Refining a minibinder against a Streptomyces protease inhibitor

The target is a subtilase-type protease inhibitor from an unclassified Streptomyces, or possibly one domain of it.

Target sequence: MVFTVAHGSGAPTDTVMRASTLSCSYTAEGTHPAPRAACDALNATDGELDRLLATPNASRACPKHFAPVTVTADGVLHGRRVAWKHTFSNACMMSATLNGNPVYAF

The starting binder has 69 residues and presents two helices joined by a loop.

Starting sequence: MSKEEEEKELALYLEVLRELIERKVENLKKSKFSKEEREQQINIIIELINHFIKYFDLYIEAVEKRKKQ

The two are predicted to dock like this:
Amino acid sequence: MVFTVAHGSGAPTDTVMRASTLSCSYTAEGTHPAPRAACDALNATDGELDRLLATPNASRACPKHFAPVTVTADGVLHGRRVAWKHTFSNACMMSATLNGNPVYAF
Amino acid sequence: MSKEEEEKELALYLEVLRELIERKVENLKKSKFSKEEREQQINIIIELINHFIKYFDLYIEAVEKRKKQ
Repeated sequence: MVFTVAHGSGAPTDTVMRASTLSCSYTAEGTHPAPRAACDALNATDGELDRLLATPNASRACPKHFAPVTVTADGVLHGRRVAWKHTFSNACMMSATLNGNPVYAF
Repeated sequence: MSKEEEEKELALYLEVLRELIERKVENLKKSKFSKEEREQQINIIIELINHFIKYFDLYIEAVEKRKKQ
């Protein structure tokens, strides 16, 4: 799996701020700083990557300004190709919605 | 997972990585980046290429094991 965090609304020309590689076969490895935790969180989605967004910090107040950030996931999960992305209205909303999810904690 | 399934998954992932690398290289050519942004994009591309090489080695190993059966 390859994960990116980029400025913008998911355009191909968006500037990628950071990226991580993650391998969850037999051993958890890659450039991800916490590959085991990321693999466990990824596997808990059961291939439904929208589940990464399922436990937001509902008590976090965020400004409403529009400075979009997009996260992406590309690779193979359970023998199937994955091309997933999600756009947050700003970085505060990303932090609140992902709520420390290890997959994007890089 | 069977050996054939593992080989197919490795091949599929290599195709995903090839497409990502090509897309990132094309974006680097088309987009106006600052010097710092360009260096960051180049480093990301290098990281993807190293990841591709690792999985290519695994794929070749899987193919060779299958042929020796």

The site on the target spans strand residues, including M1, V2, M17, A19 to T21, D74 to V76 and R81, and loop residues, including P12 to V16, T31 and G79. The binder's first helix runs from the target's G79 toward P12, its loop lies near the target's T15, and its second helix follows the target from V16 to S23. Each round makes one or more swaps in the baseline, the best binder so far. All structures and outcomes here are predictions from computation, untested by experiment.

In round 1, the E15R+Q40W form of the binder is predicted to grip the target far less tightly. The binder's E15 only grazes the target's R81, while its Q40 rests on the target's M17 and hydrogen-bonds to that residue's backbone. The variant has no reliable pose. Charge repulsion from arginine or crowding by tryptophan could be responsible, and neither swap is kept.

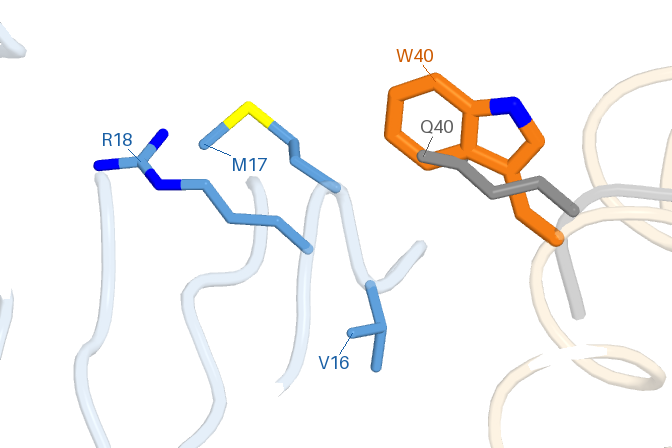
Q40W near the target's V16, M17 and R18, with the old side chain gray, the new one orange and target residues blue. Each close-up shows one of several predicted models, with close polar atoms joined by dashes; the text goes by what most predictions agree on, which may be fewer bonds.

In round 2, S31K likely wins on predicted binding against the baseline. The serine in the binder's loop hardly reaches the target's T13. Lysine lies against T13 and hydrogen-bonds to its backbone and to the target's T15, and the binder's R23 also settles against the target's P12. A long chain with a donor at its tip seems to suit this polar target loop. S31K joins the baseline.

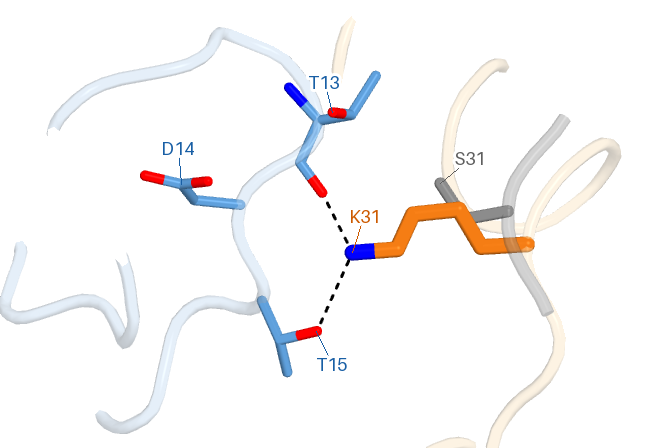
S31K beside the target's T13, D14 and T15.

In round 3, the L12M+K24V+K31R variant is predicted to be a much weaker binder than the baseline. In the first helix, methionine loses leucine's packing against the target's V76 and R81, while valine still touches the target's V16 as lysine did. Arginine keeps the loop's hydrogen bonds but no longer lies against the target's T13. Other contacts rearrange too, so poorer packing is a plausible cause, but no one swap can be blamed.

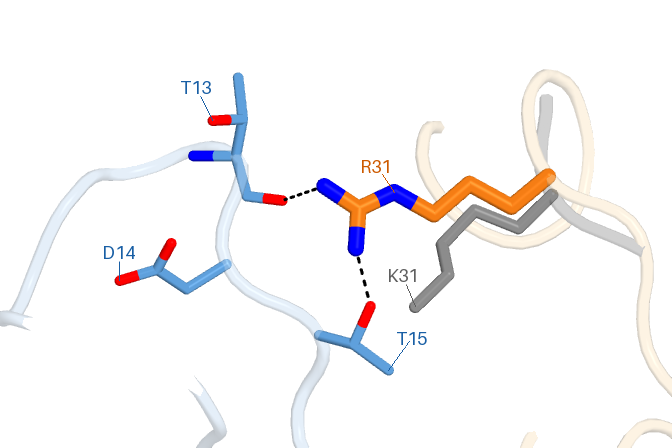
K31R by the target's T13, D14 and T15, with the old binder laid onto the new pose.

In round 4, the L12D variant is predicted to show far weaker binding than the baseline. The binder's leucine covers the target's V76 and R81, and with aspartate no dependable pose emerges. Although R81 offers an opposite charge, the position appears to favor leucine's nonpolar bulk.

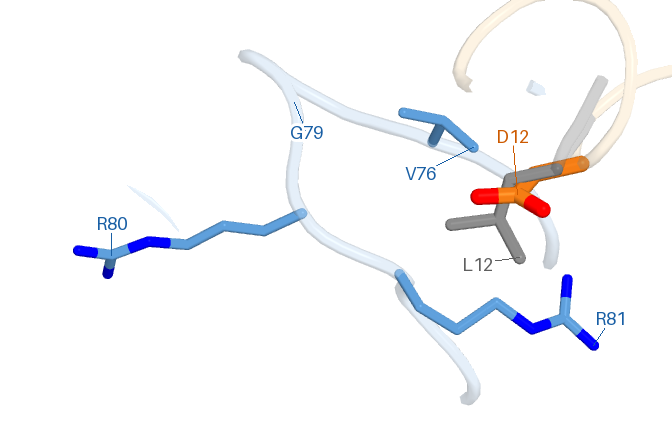
L12D near the target's V76, G79, R80 and R81.

In round 5, the Y13F form is expected to hold the target much more loosely. The binder's tyrosine sits against the target's M1, G75 and V76 and hydrogen-bonds to the M1 backbone. Phenylalanine lacks only the hydroxyl, yet gives no reliable pose. That bond may help seat a rigid ring here.

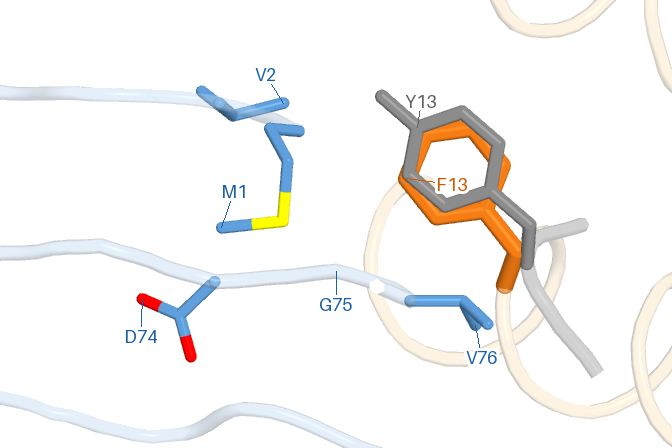
Y13F among the target's M1, V2, D74, G75 and V76.

In round 6, N27V+H51E likely beats the baseline on computed binding. In the first helix, valine gives up asparagine's hydrogen bond to the target's P12 backbone but stays against the target's T13. In the second, glutamate rests on the target's T21 as histidine did. The binder's E37 gains contact with the target's T15, while its R23, K24 and Q40 lose packing. These contacts do not readily explain the gain. Both swaps are carried forward.

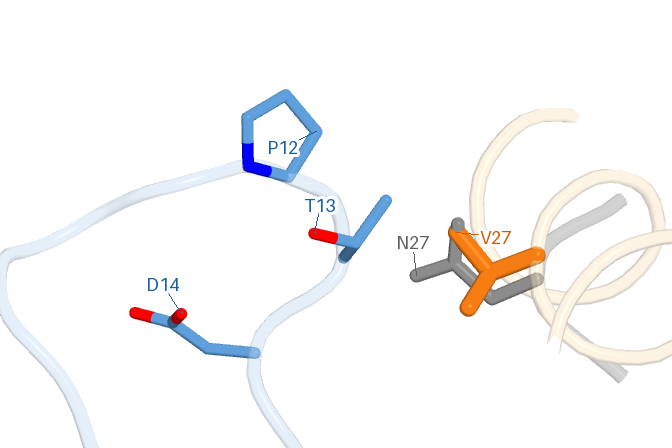
N27V beside the target's P12, T13 and D14.

In round 7, the Y13M variant is modelled as a weaker binder than the baseline. Methionine covers the target's M1, G75 and V76 but loses the backbone hydrogen bond. Farther off, the binder's K54 and Y55 lose their links to the target's E29 and S23. Since phenylalanine also lacks the hydroxyl and fares worse, methionine's flexibility may soften the loss.

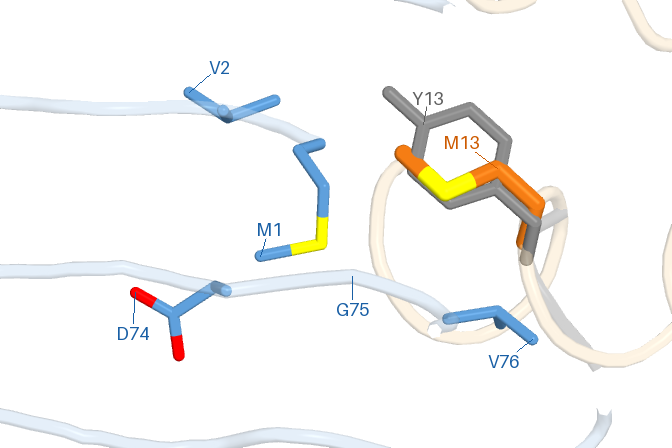
Y13M among the target's M1, V2, D74, G75 and V76.

In round 8, E19D+L20R is expected to bind far more weakly than the baseline. Shortening the binder's E19 to aspartate breaks its salt bridge with the target's R81. Beside it, arginine forms a salt bridge with the target's D74 and a hydrogen bond with T72, but abandons leucine's contact with the target's V2. The new polar links apparently fail to repay what is lost.

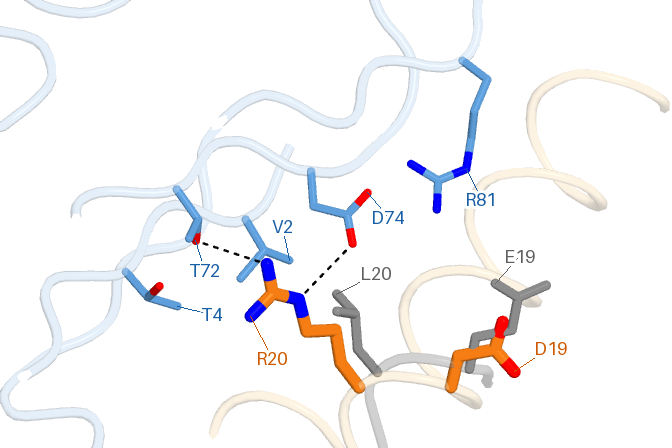
E19D and L20R near the target's V2, T4, T72, D74 and R81.

In round 9, the L12D+Y13M+K65A form is predicted to have a far looser grip. Aspartate scarcely touches the target's V76, where leucine packed, and methionine again lacks tyrosine's hydrogen bond to the target's M1. The binder's position 65 makes no lasting contact either way. The result agrees with the separate setbacks from L12D and Y13M.

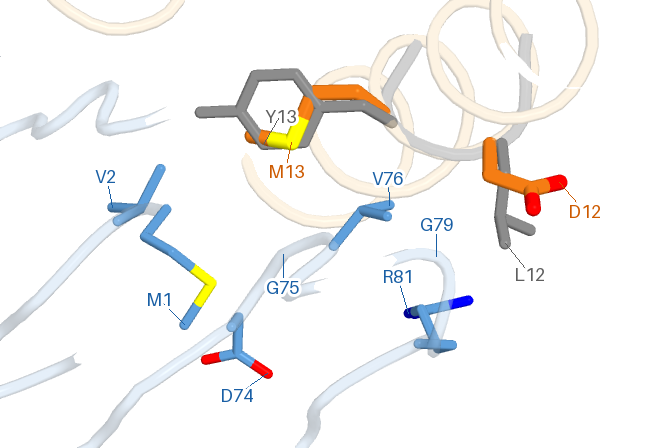
L12D and Y13M near the target's M1, G75, V76 and R81.

In round 10, Y13E+V27E+E47D loses to the baseline on predicted binding by a wide margin. Two acids replace side chains that rested on the target's M1, G75, V76 and T13, and the binder's E47, hydrogen-bonded to the target's T31, is shortened. No credible pose results. Burying charge may be the trouble, though the three effects cannot be separated.

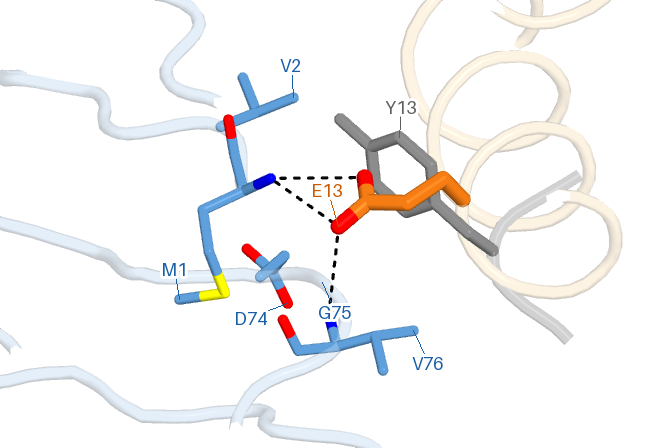
Y13E among the target's M1, V2, D74, G75 and V76.

In round 11, the E9Y+Y13M+Q41F variant is expected to be much the weaker binder. The three original side chains hydrogen-bond to the target's backbone at G79, M1 and V16, respectively. The variant has no trustworthy pose, perhaps because these anchors are all replaced at once.

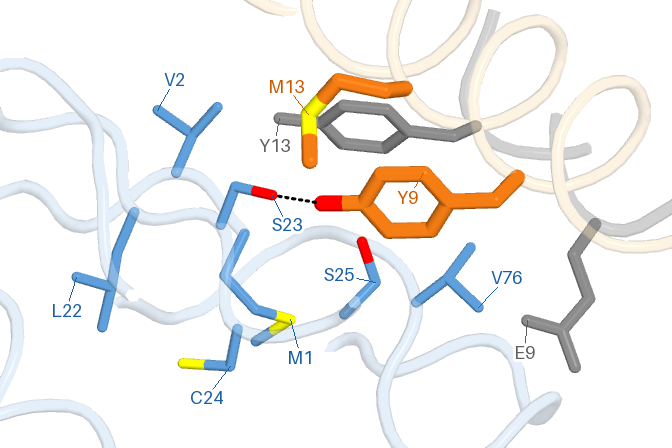
E9Y and Y13M, shown with the target's M1, V2, L22 to S25 and V76.

In round 12, L12I+E51N is predicted to show much weaker binding than the baseline. Isoleucine still meets the target's V76 and R81, and asparagine adds a hydrogen bond to the target's T21, where glutamate only packed. However, the pose shifts, and the binder's E9 and Y13 lose their bonds to the target's G79 and M1. Isoleucine's branch near the backbone may reseat the helix, but asparagine could contribute too.

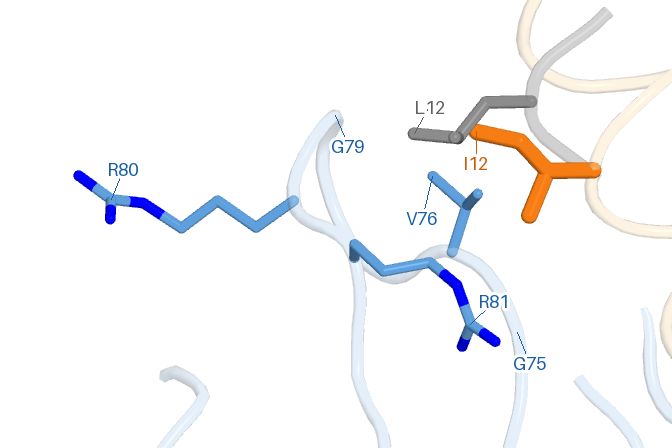
L12I near the target's G75, V76, G79, R80 and R81.

In round 13, the Y13M+K24R+E47M form is predicted to grip the target more tightly. The binder's M13 touches the target's G75 and V76, without tyrosine's hold on M1. Where lysine only brushed the target's V16, arginine packs against it and hydrogen-bonds to the target backbone at P12 and D14. The binder's M47 trades a hydrogen bond with the target's T31 for a broad contact across A19, S20, T21 and T31. Because Y13M alone was a setback, the gain probably comes from one or both of its companions. All three enter the baseline.

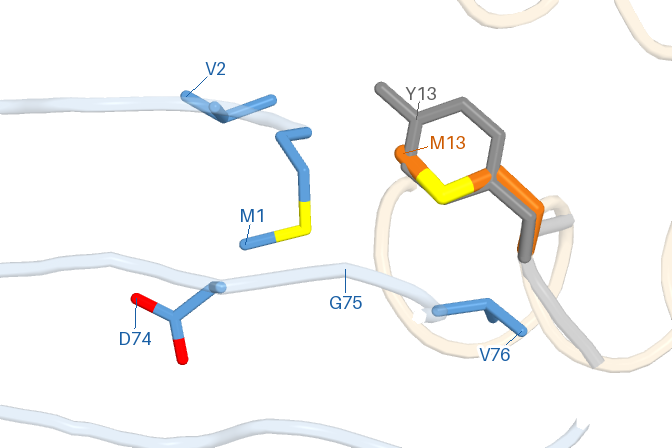
Y13M, shown with the target's M1, V2, D74, G75 and V76.

In round 14, M13L+E19I likely loses on computed binding against the baseline. Leucine makes only glancing contact with the target's G75 and V76, which methionine covered, and isoleucine cannot keep glutamate's salt bridge with the target's R81. Either loss could account for the decline.

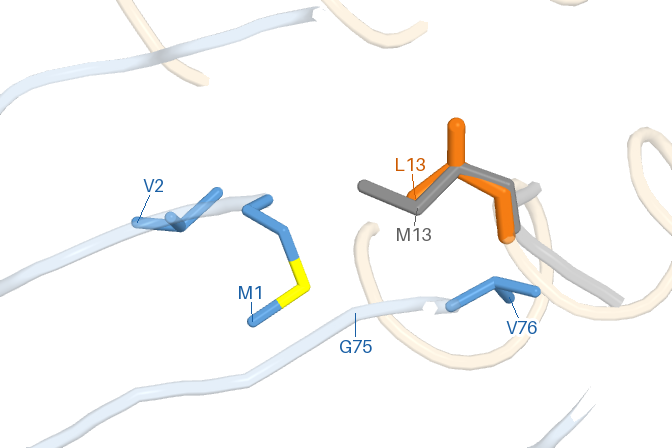
M13L near the target's M1, V2, G75 and V76.

In round 15, the E9D+L10A+Q40R variant is predicted to be about as good a binder as the baseline. Aspartate leaves the target's G79 for V76, arginine drops glutamine's bond to the target's M17 backbone, and the binder's position 10 stays out of steady contact. Those two hydrogen bonds thus seem dispensable in this setting. The baseline is unchanged.

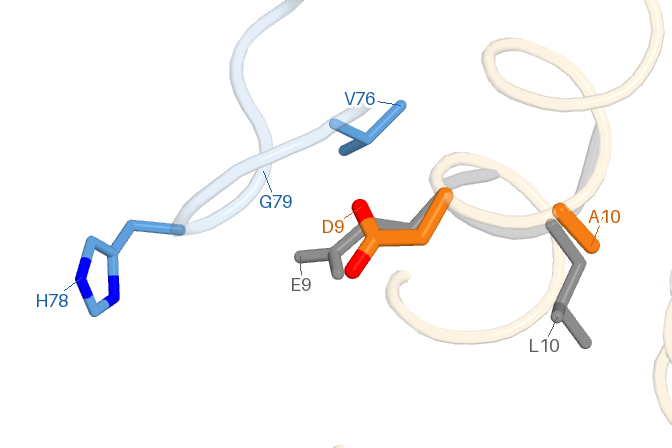
E9D and L10A near the target's V76, H78 and G79.

In round 16, F33H+Q40D+Y55L is expected to bind far more weakly than the baseline. In the binder's loop, histidine replaces phenylalanine's packing on the target's T15 with a hydrogen bond, and K31 stops packing against the target's T13. Aspartate loses the bond to the target's M17, and leucine loses tyrosine's faint touch on the target's M1 and S23. Since the M17 bond also vanished in round 15 without evident cost, loosened loop packing is a reasonable suspect, though unproven.

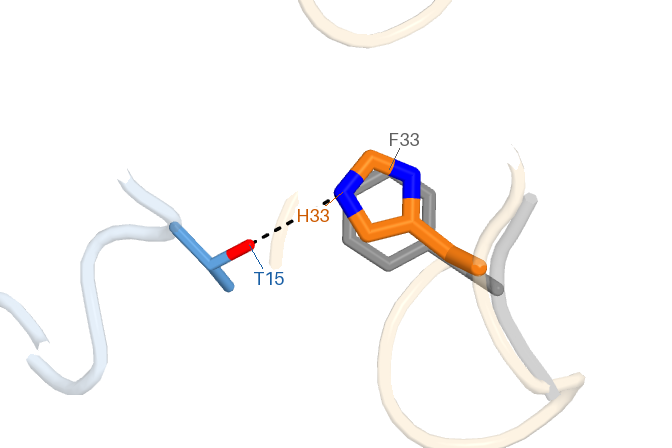
F33H beside the target's T15.

The best design is the one from round 13, carrying Y13M+K24R+N27V+S31K+E47M+H51E. It has a confidently modelled interface and is predicted to bind far better than the starting binder.

Final sequence: MSKEEEEKELALMLEVLRELIERRVEVLKKKKFSKEEREQQINIIIMLINEFIKYFDLYIEAVEKRKKQ

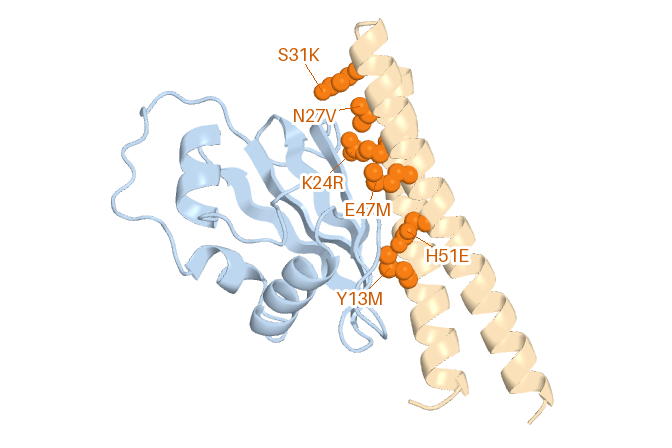
The final complex, with the target pale blue, the binder pale orange and the side chains that differ from the start as orange spheres.

For this target, the predictions favor long hydrogen-bond donors facing its P12 to T15 loop. Lysine at binder position 31 is the clearest case, and arginine at 24 has support as part of a group. The binder's V27 and F33 add nonpolar cover there. On the second helix, the favored design has Q41 bonding to the target's V16 backbone, with I44, M47 and E51 lying along the target's V16 to T21 stretch.

On the first helix, the predictions favor a glutamate at 19 long enough to reach the target's R81, and nonpolar V16 and L20 over the target's G75, D74 and V2. Position 13 does best with tyrosine, or methionine alongside R24 and M47. Leucine is worth keeping at 12, since every variant replacing it fares far worse, although it is not among the final design's steady contacts. The changes to avoid are acids at 12 or 13, phenylalanine at 13, and trades of snug packing for a new polar link on the assumption that the link alone will help.